How does a protein grip a helical surface where greasy side chains lie among charged and polar ones? Covering the greasy groups releases water, but any polar group buried along with them needs a new partner. That is the problem a nanobody faces on ribonuclease VapC from an unclassified Brevundimonas. Every structure here is modelled, and every verdict on binding is predicted from the modelled interface rather than measured.

The target sequence: MFLLDTNAISEPKRARPDPVVVRWLNDQLLSDLYLSVITVGELRRGIVRLEPSRRRDDLDYWLAELILRFDERILPIDLGVTERWASLAEAQRAAGQASEMADEMIAATAHVHGLTIVTRNTRHFEHTGCRVLSPWSA

The starting nanobody: QVQLQESGGGLVQPGGSLRLSCAASGSDFGWDTVGWYRQAPGKQREPVAISQGFFQPEYAEPVKGRFTISRDNAQNKVYLQMNSLKPEDTAVYYCWLREFGSPSSSWGQGTQVTVSS

Modelled complex:
């Protein structure tokens, strides 16, 4: 069961996708894949920053299908996640390992739901105690 | 660029069976919508069987109970098992794929199925 970060889910939409990452995604059952609402928000923000264009319209269509197909597997930031985030964030601050709130929320979500984080940026989650996987080629 | 290649068509007597195969390349097959369409001479191309990953397959009414679509995501292949074939099943059968997150679809070149005495 995997929680995909923004880079992982968006890799197929890059101009030059890493074929190893695309194959890894293709090998997964969609039912094993999860997103945070944070990730959906980051994707939407990236799209709204673009000038009106065919590219922007294509990404809008893609994000709409993503939301539809993931449905309840788009995990909210609810009370349980927020409480786990508080513990995680303070532990990281006290250890001098503070990170972006978005990454901390992703880590808290992964903890609460027992998910493995799939990311290019494994160092962002190094001190979170989460299981982390990078499908990018070495 | 998605490419689709069908095989397994041929001539069969009424009541017979055939199994069509489609190999896909260049696609995100596990997330894609895939299926089979057919076109009889002088008719419009029509859907036969559609698989949307983890959902139950959808079948055209004339083939329900006789045809079965299946997919092998590891090998990027989709199959159509056609049983109890009738002369009205005679058509060119096309593999079809729509990539996740795209409104565009891809077609194979087609394979002829002929049901005749």

Numbering runs sequentially along each chain and follows no antibody scheme. Each mutant is compared with the parent sequence, the best design so far, and its mutations carry forward only if it ranks higher.

Q: The starting nanobody has no reliable placement on the target, so its contacts are unknown. What happens when F100N trades an aromatic ring for a small amide in CDR3, the third binding loop?

A: The mutant ranks lower. It cannot be placed reliably either, so no contact explains why.

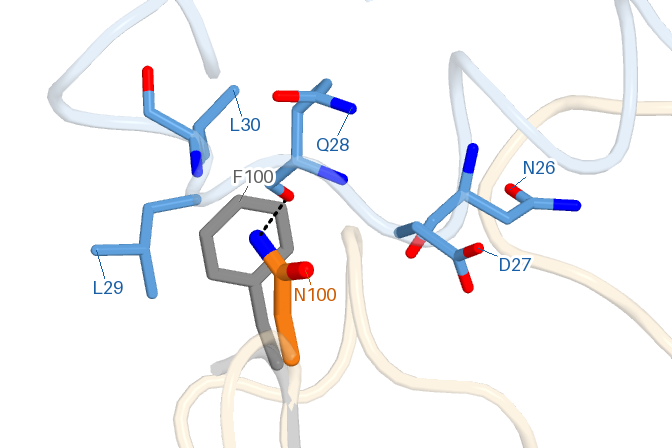
F100N, with the old side chain in gray, the new one in orange, and target N26, D27, Q28, L29 and L30 in blue. In every panel, a dashed line is a polar contact in that particular model; some don't hold up in repeat predictions, and the text doesn't count them.

Q: What about R98L, which replaces a positive charge in CDR3 with a branched hydrocarbon?

A: Computed binding goes down. The placement stays uncertain, and so does the cause.

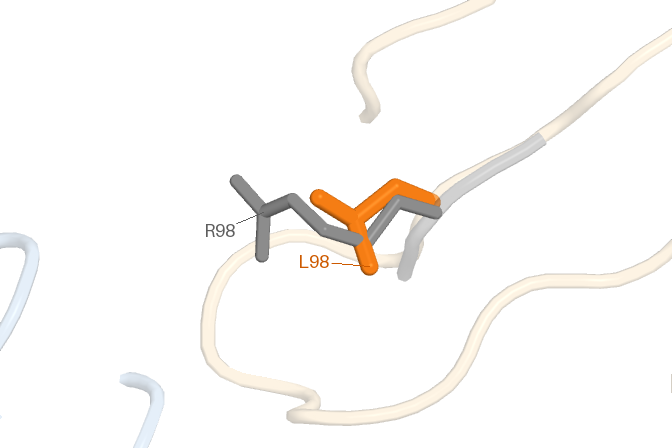
R98L, with no target residue near enough to draw.

Q: G30Y+S102G adds a ring to CDR1 and strips a side chain from CDR3. How does the pair fare?

A: It is predicted to be harmful. The model offers no dependable contacts, and we cannot blame either mutation alone.

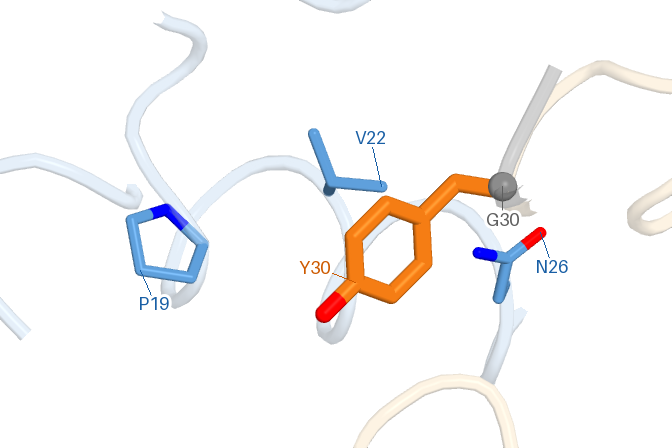
G30Y with target P19, V22 and N26.

Q: Suppose binder position 100 stays hydrophobic but shrinks. What does F100V do?

A: It ranks lower, again without a settled pose. Taken with F100N, this suggests that the ring's size or shape matters.

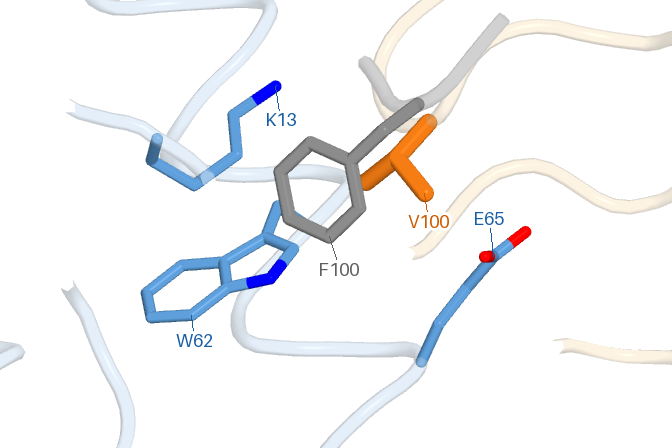
F100V with target K13, W62 and E65.

Q: W31M+F100K swaps aromatics in CDR1 and CDR3 for flexible chains, one of them charged. What do you expect?

A: The pair is expected to reduce affinity. Lost aromatic surface may be responsible, though we have no trustworthy pose to check.

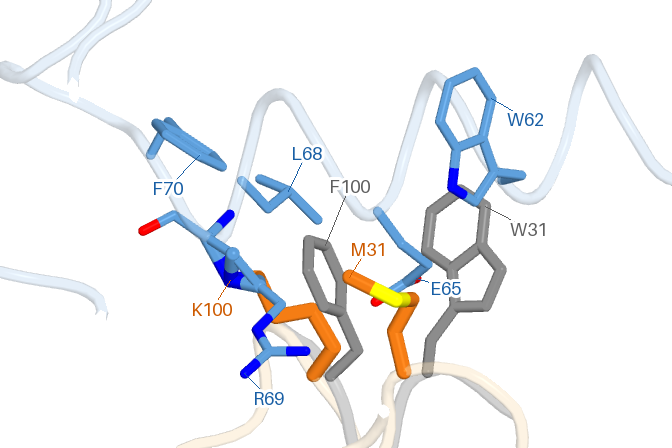
W31M+F100K with target W62, E65, L68, R69 and F70.

Q: F55Y adds a hydroxyl to a CDR2 ring whose contacts are likewise unknown. Which way does the prediction move?

A: Computed binding goes up, and F55Y joins the parent sequence. The nanobody now has a pose we can read, yet its Y55 makes no consistent contact with the target, so the contacts leave the gain unexplained.

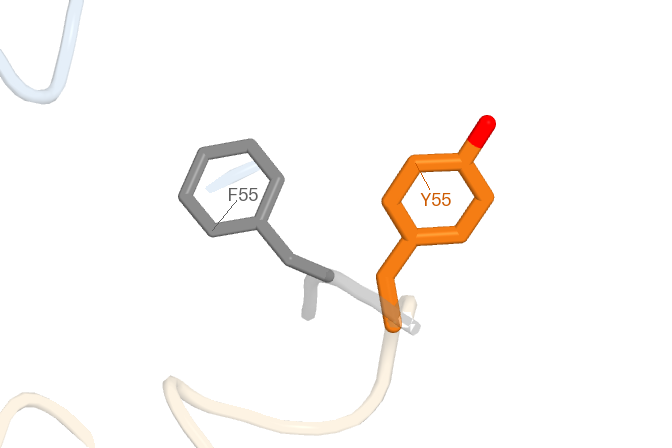
F55Y, with no target residue within drawing distance.

Q: In CDR3, P103 rests against target Y61. What follows from P103V?

A: The mutant ranks lower, and its placement becomes uncertain. Proline restricts the backbone, so it may hold a loop shape that valine cannot.

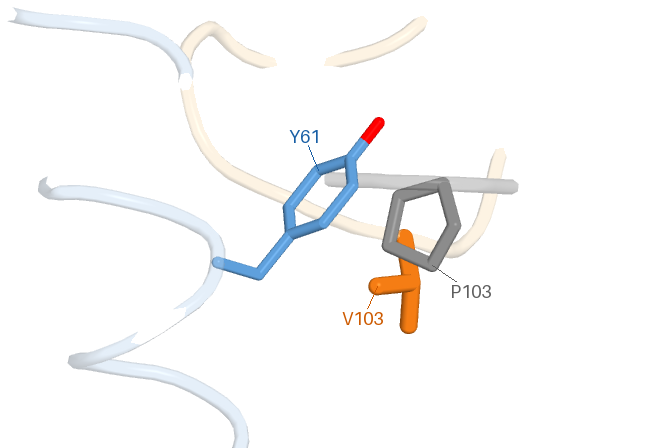
P103V with target Y61.

Q: Next door, binder S102 only grazes target Y61 and E65. How does the larger side chain of S102Y fare?

A: It is predicted to diminish binding. No dependable pose emerges, perhaps because the loop cannot accommodate a ring here.

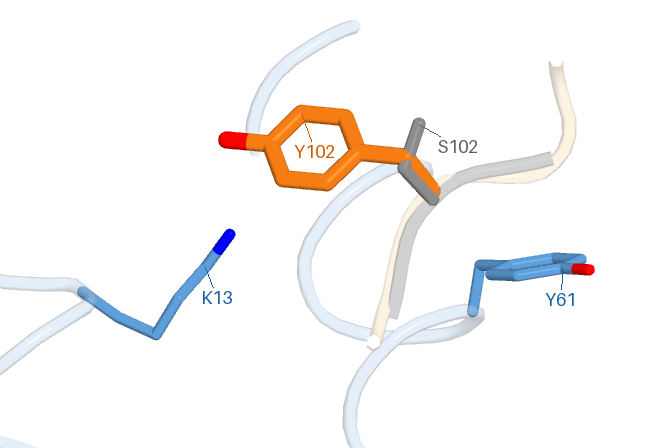
S102Y with target K13 and Y61.

Q: In CDR1, D28 lies against target N26, and G30 forms a backbone hydrogen bond with the same residue. What does D28E+G30Y do?

A: The pair is predicted to be harmless but ranks about the same, so it is not kept. Binder E28 now meets target V22, while binder Y30 keeps the hydrogen bond and also leans on target N26. An added contact need not bring a net gain.

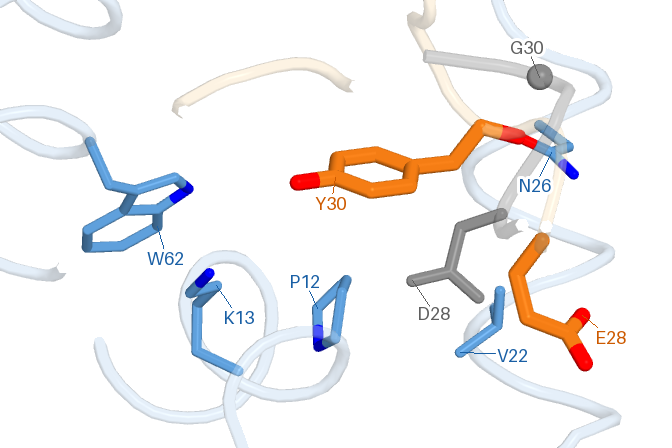
D28E+G30Y with target P12, K13, V22, N26 and W62.

Q: We can now see binder F100 nestled among target W62, E65, L66 and R69. What if F100H supplies a different ring?

A: Computed binding goes down sharply, and the pose is no longer reliable. Histidine is smaller and more polar, probably a poor match for tryptophan, leucine and the hydrocarbon stems of the charged residues.

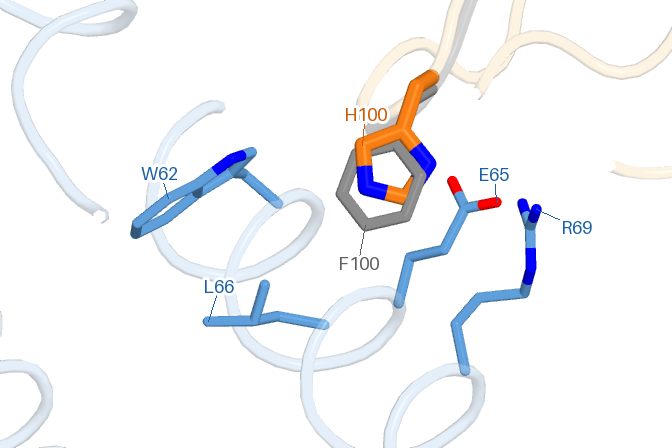
F100H with target W62, E65, L66 and R69.

Q: And F100Y, which keeps the six-membered ring that meets those residues and adds a hydroxyl?

A: This mutant ranks far lower and cannot be placed with confidence. The hydroxyl may crowd the site, or be buried without a hydrogen-bond partner.

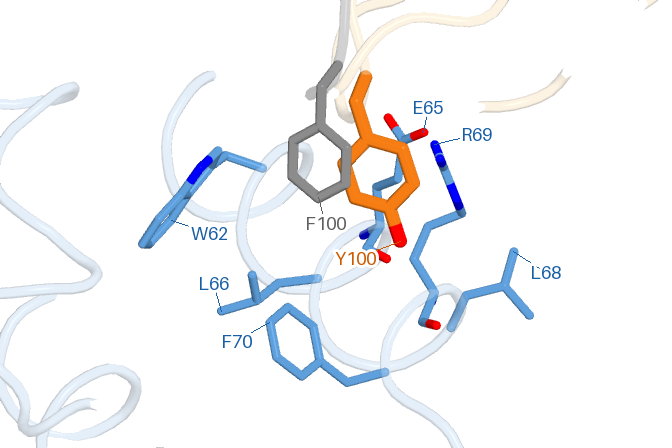
F100Y with target W62, E65, L66, L68, R69 and F70.

Q: In CDR2, G53 has no lasting contact and F54 touches target L29. What comes of G53A+F54M?

A: The pair is expected to enhance affinity, and both mutations enter the parent sequence. Binder A53 makes a backbone hydrogen bond with target R69, and binder M54 settles against target L30, S31 and R73, although binder W31 loses its hydrogen bond to the backbone of target L25. Alanine may steady the loop while flexible methionine follows the surface, but we cannot divide the credit.

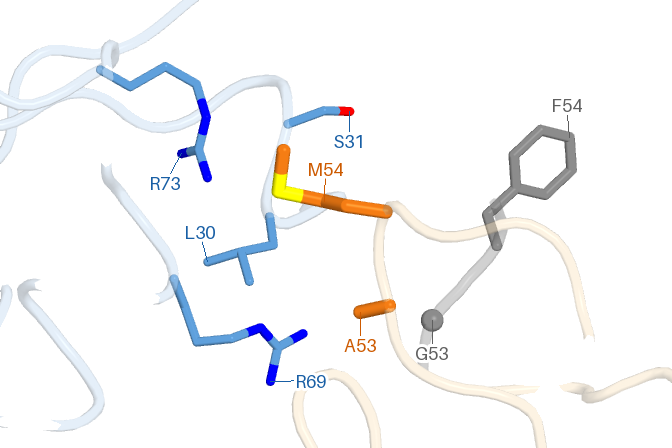
G53A+F54M with target L30, S31, R69 and R73.

Q: Also in CDR2, Q52 lies against target R69. What happens when Q52E gives it a negative charge?

A: The mutant ranks lower. Binder E52 keeps the contact and forms a salt bridge with target R69, and binder W31 regains its hydrogen bond. However, the new charge also sits near target E65. That repulsion, plus the cost of stripping water from a carboxylate, plausibly outweighs the gains.

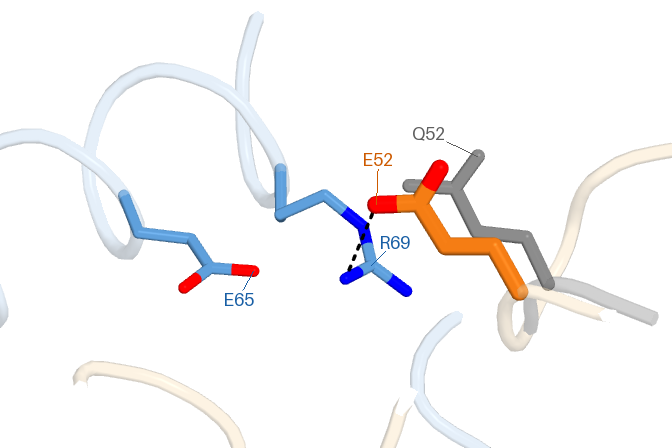
Q52E with target E65 and R69.

Q: Return to binder F100 and its partners, target W62, E65, L66 and R69. How does F100M, hydrophobic but flexible, compare?

A: It is predicted to be very harmful, and the model loses confidence in the pose. Greasiness alone seems insufficient here, where a flat, rigid, nonpolar ring apparently fits best.

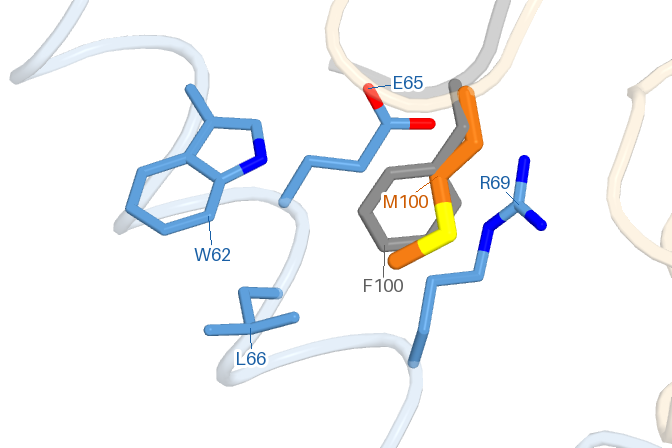
F100M with target W62, E65, L66 and R69.

Q: Binder P103 touches an aromatic residue, target Y61. What if P103F makes it aromatic too?

A: Computed binding goes down steeply. Binder F103 still touches target Y61, so that contact does not explain the drop. As with valine, losing proline's backbone constraint is a plausible cause.

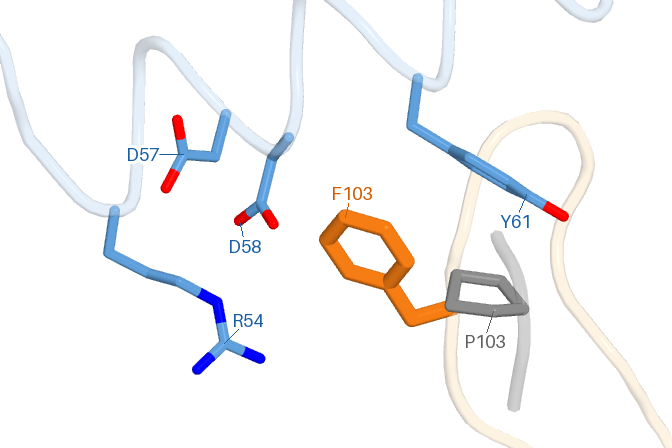
P103F with target R54, D57, D58 and Y61.

Q: In the current parent sequence, CDR1 residue D28 just brushes target P12, V22 and N26. What does D28L do?

A: It is predicted to boost binding and is carried forward. Binder L28 fits against target P12, L25 and N26, while binder W31 now presses on target L25 and recovers the hydrogen bond to its backbone. This largely nonpolar patch probably suits leucine better than an acid, consistent with the lack of gain from D28E+G30Y.

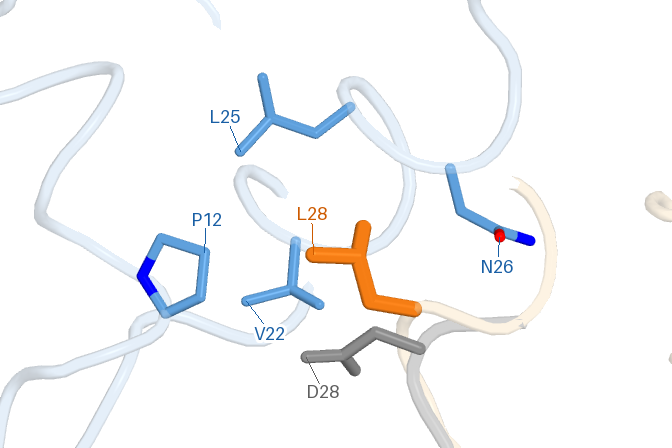
D28L with target P12, V22, L25 and N26.

Q: In CDR3, E99 makes glancing contact with another acid, target E65. What do you predict for E99W?

A: It is expected to reduce affinity greatly, and no reliable pose remains. The old contact is too slight to explain this; tryptophan's bulk may disturb the loop that presents binder F100.

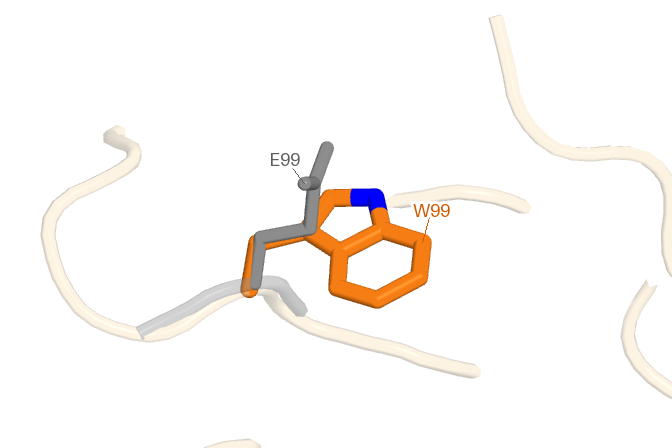
E99W, with no target residue close enough to show.

The best design overall is D28L+G53A+F54M+F55Y. It ranks far higher than the starting nanobody, and its interface is predicted with moderate confidence.

Its sequence: QVQLQESGGGLVQPGGSLRLSCAASGSLFGWDTVGWYRQAPGKQREPVAISQAMYQPEYAEPVKGRFTISRDNAQNKVYLQMNSLKPEDTAVYYCWLREFGSPSSSWGQGTQVTVSS

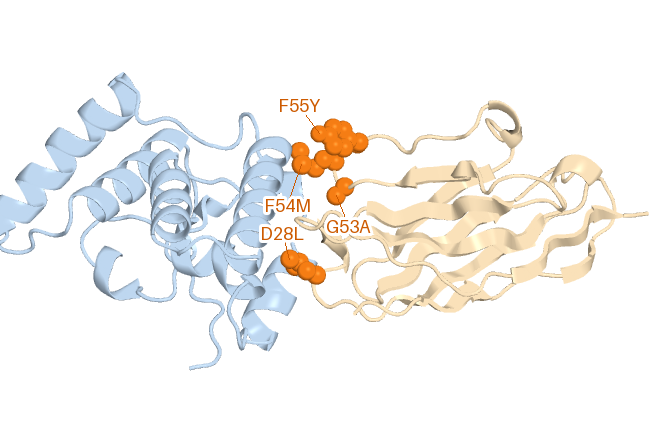
The whole final complex, with the target in pale blue, the binder in pale orange, and side chains that differ from the start as orange spheres.

So what does this target want from a binder? In CDR1, the predictions favor leucine at 28 against target P12, L25 and N26, together with W31 on the hydrophobic patch of target I9, L25, L30, L33 and F70. Backbone hydrogen bonds link binder F29, G30 and framework N73 to target N26, and framework A74 to target R23.

In CDR2, they favor neutral glutamine at 52, alanine and methionine as a pair at 53 and 54, and tyrosine at 55. The methionine covers target L30, S31 and R73, while the other three all meet target R69 in the final model.

In CDR3, they favor phenylalanine at 100, against target W62, E65, L66 and R69, over every replacement tried, and proline at 103 against target Y61. Binder R98 forms a salt bridge with target E65 despite lying near target R69, and binder G101 adds a backbone hydrogen bond to the same acid. The predictions argue against replacing binder R98, F100 or P103, putting large rings at 99 or 102, or placing an acid at 52, where attraction to one target charge comes with repulsion from its neighbor.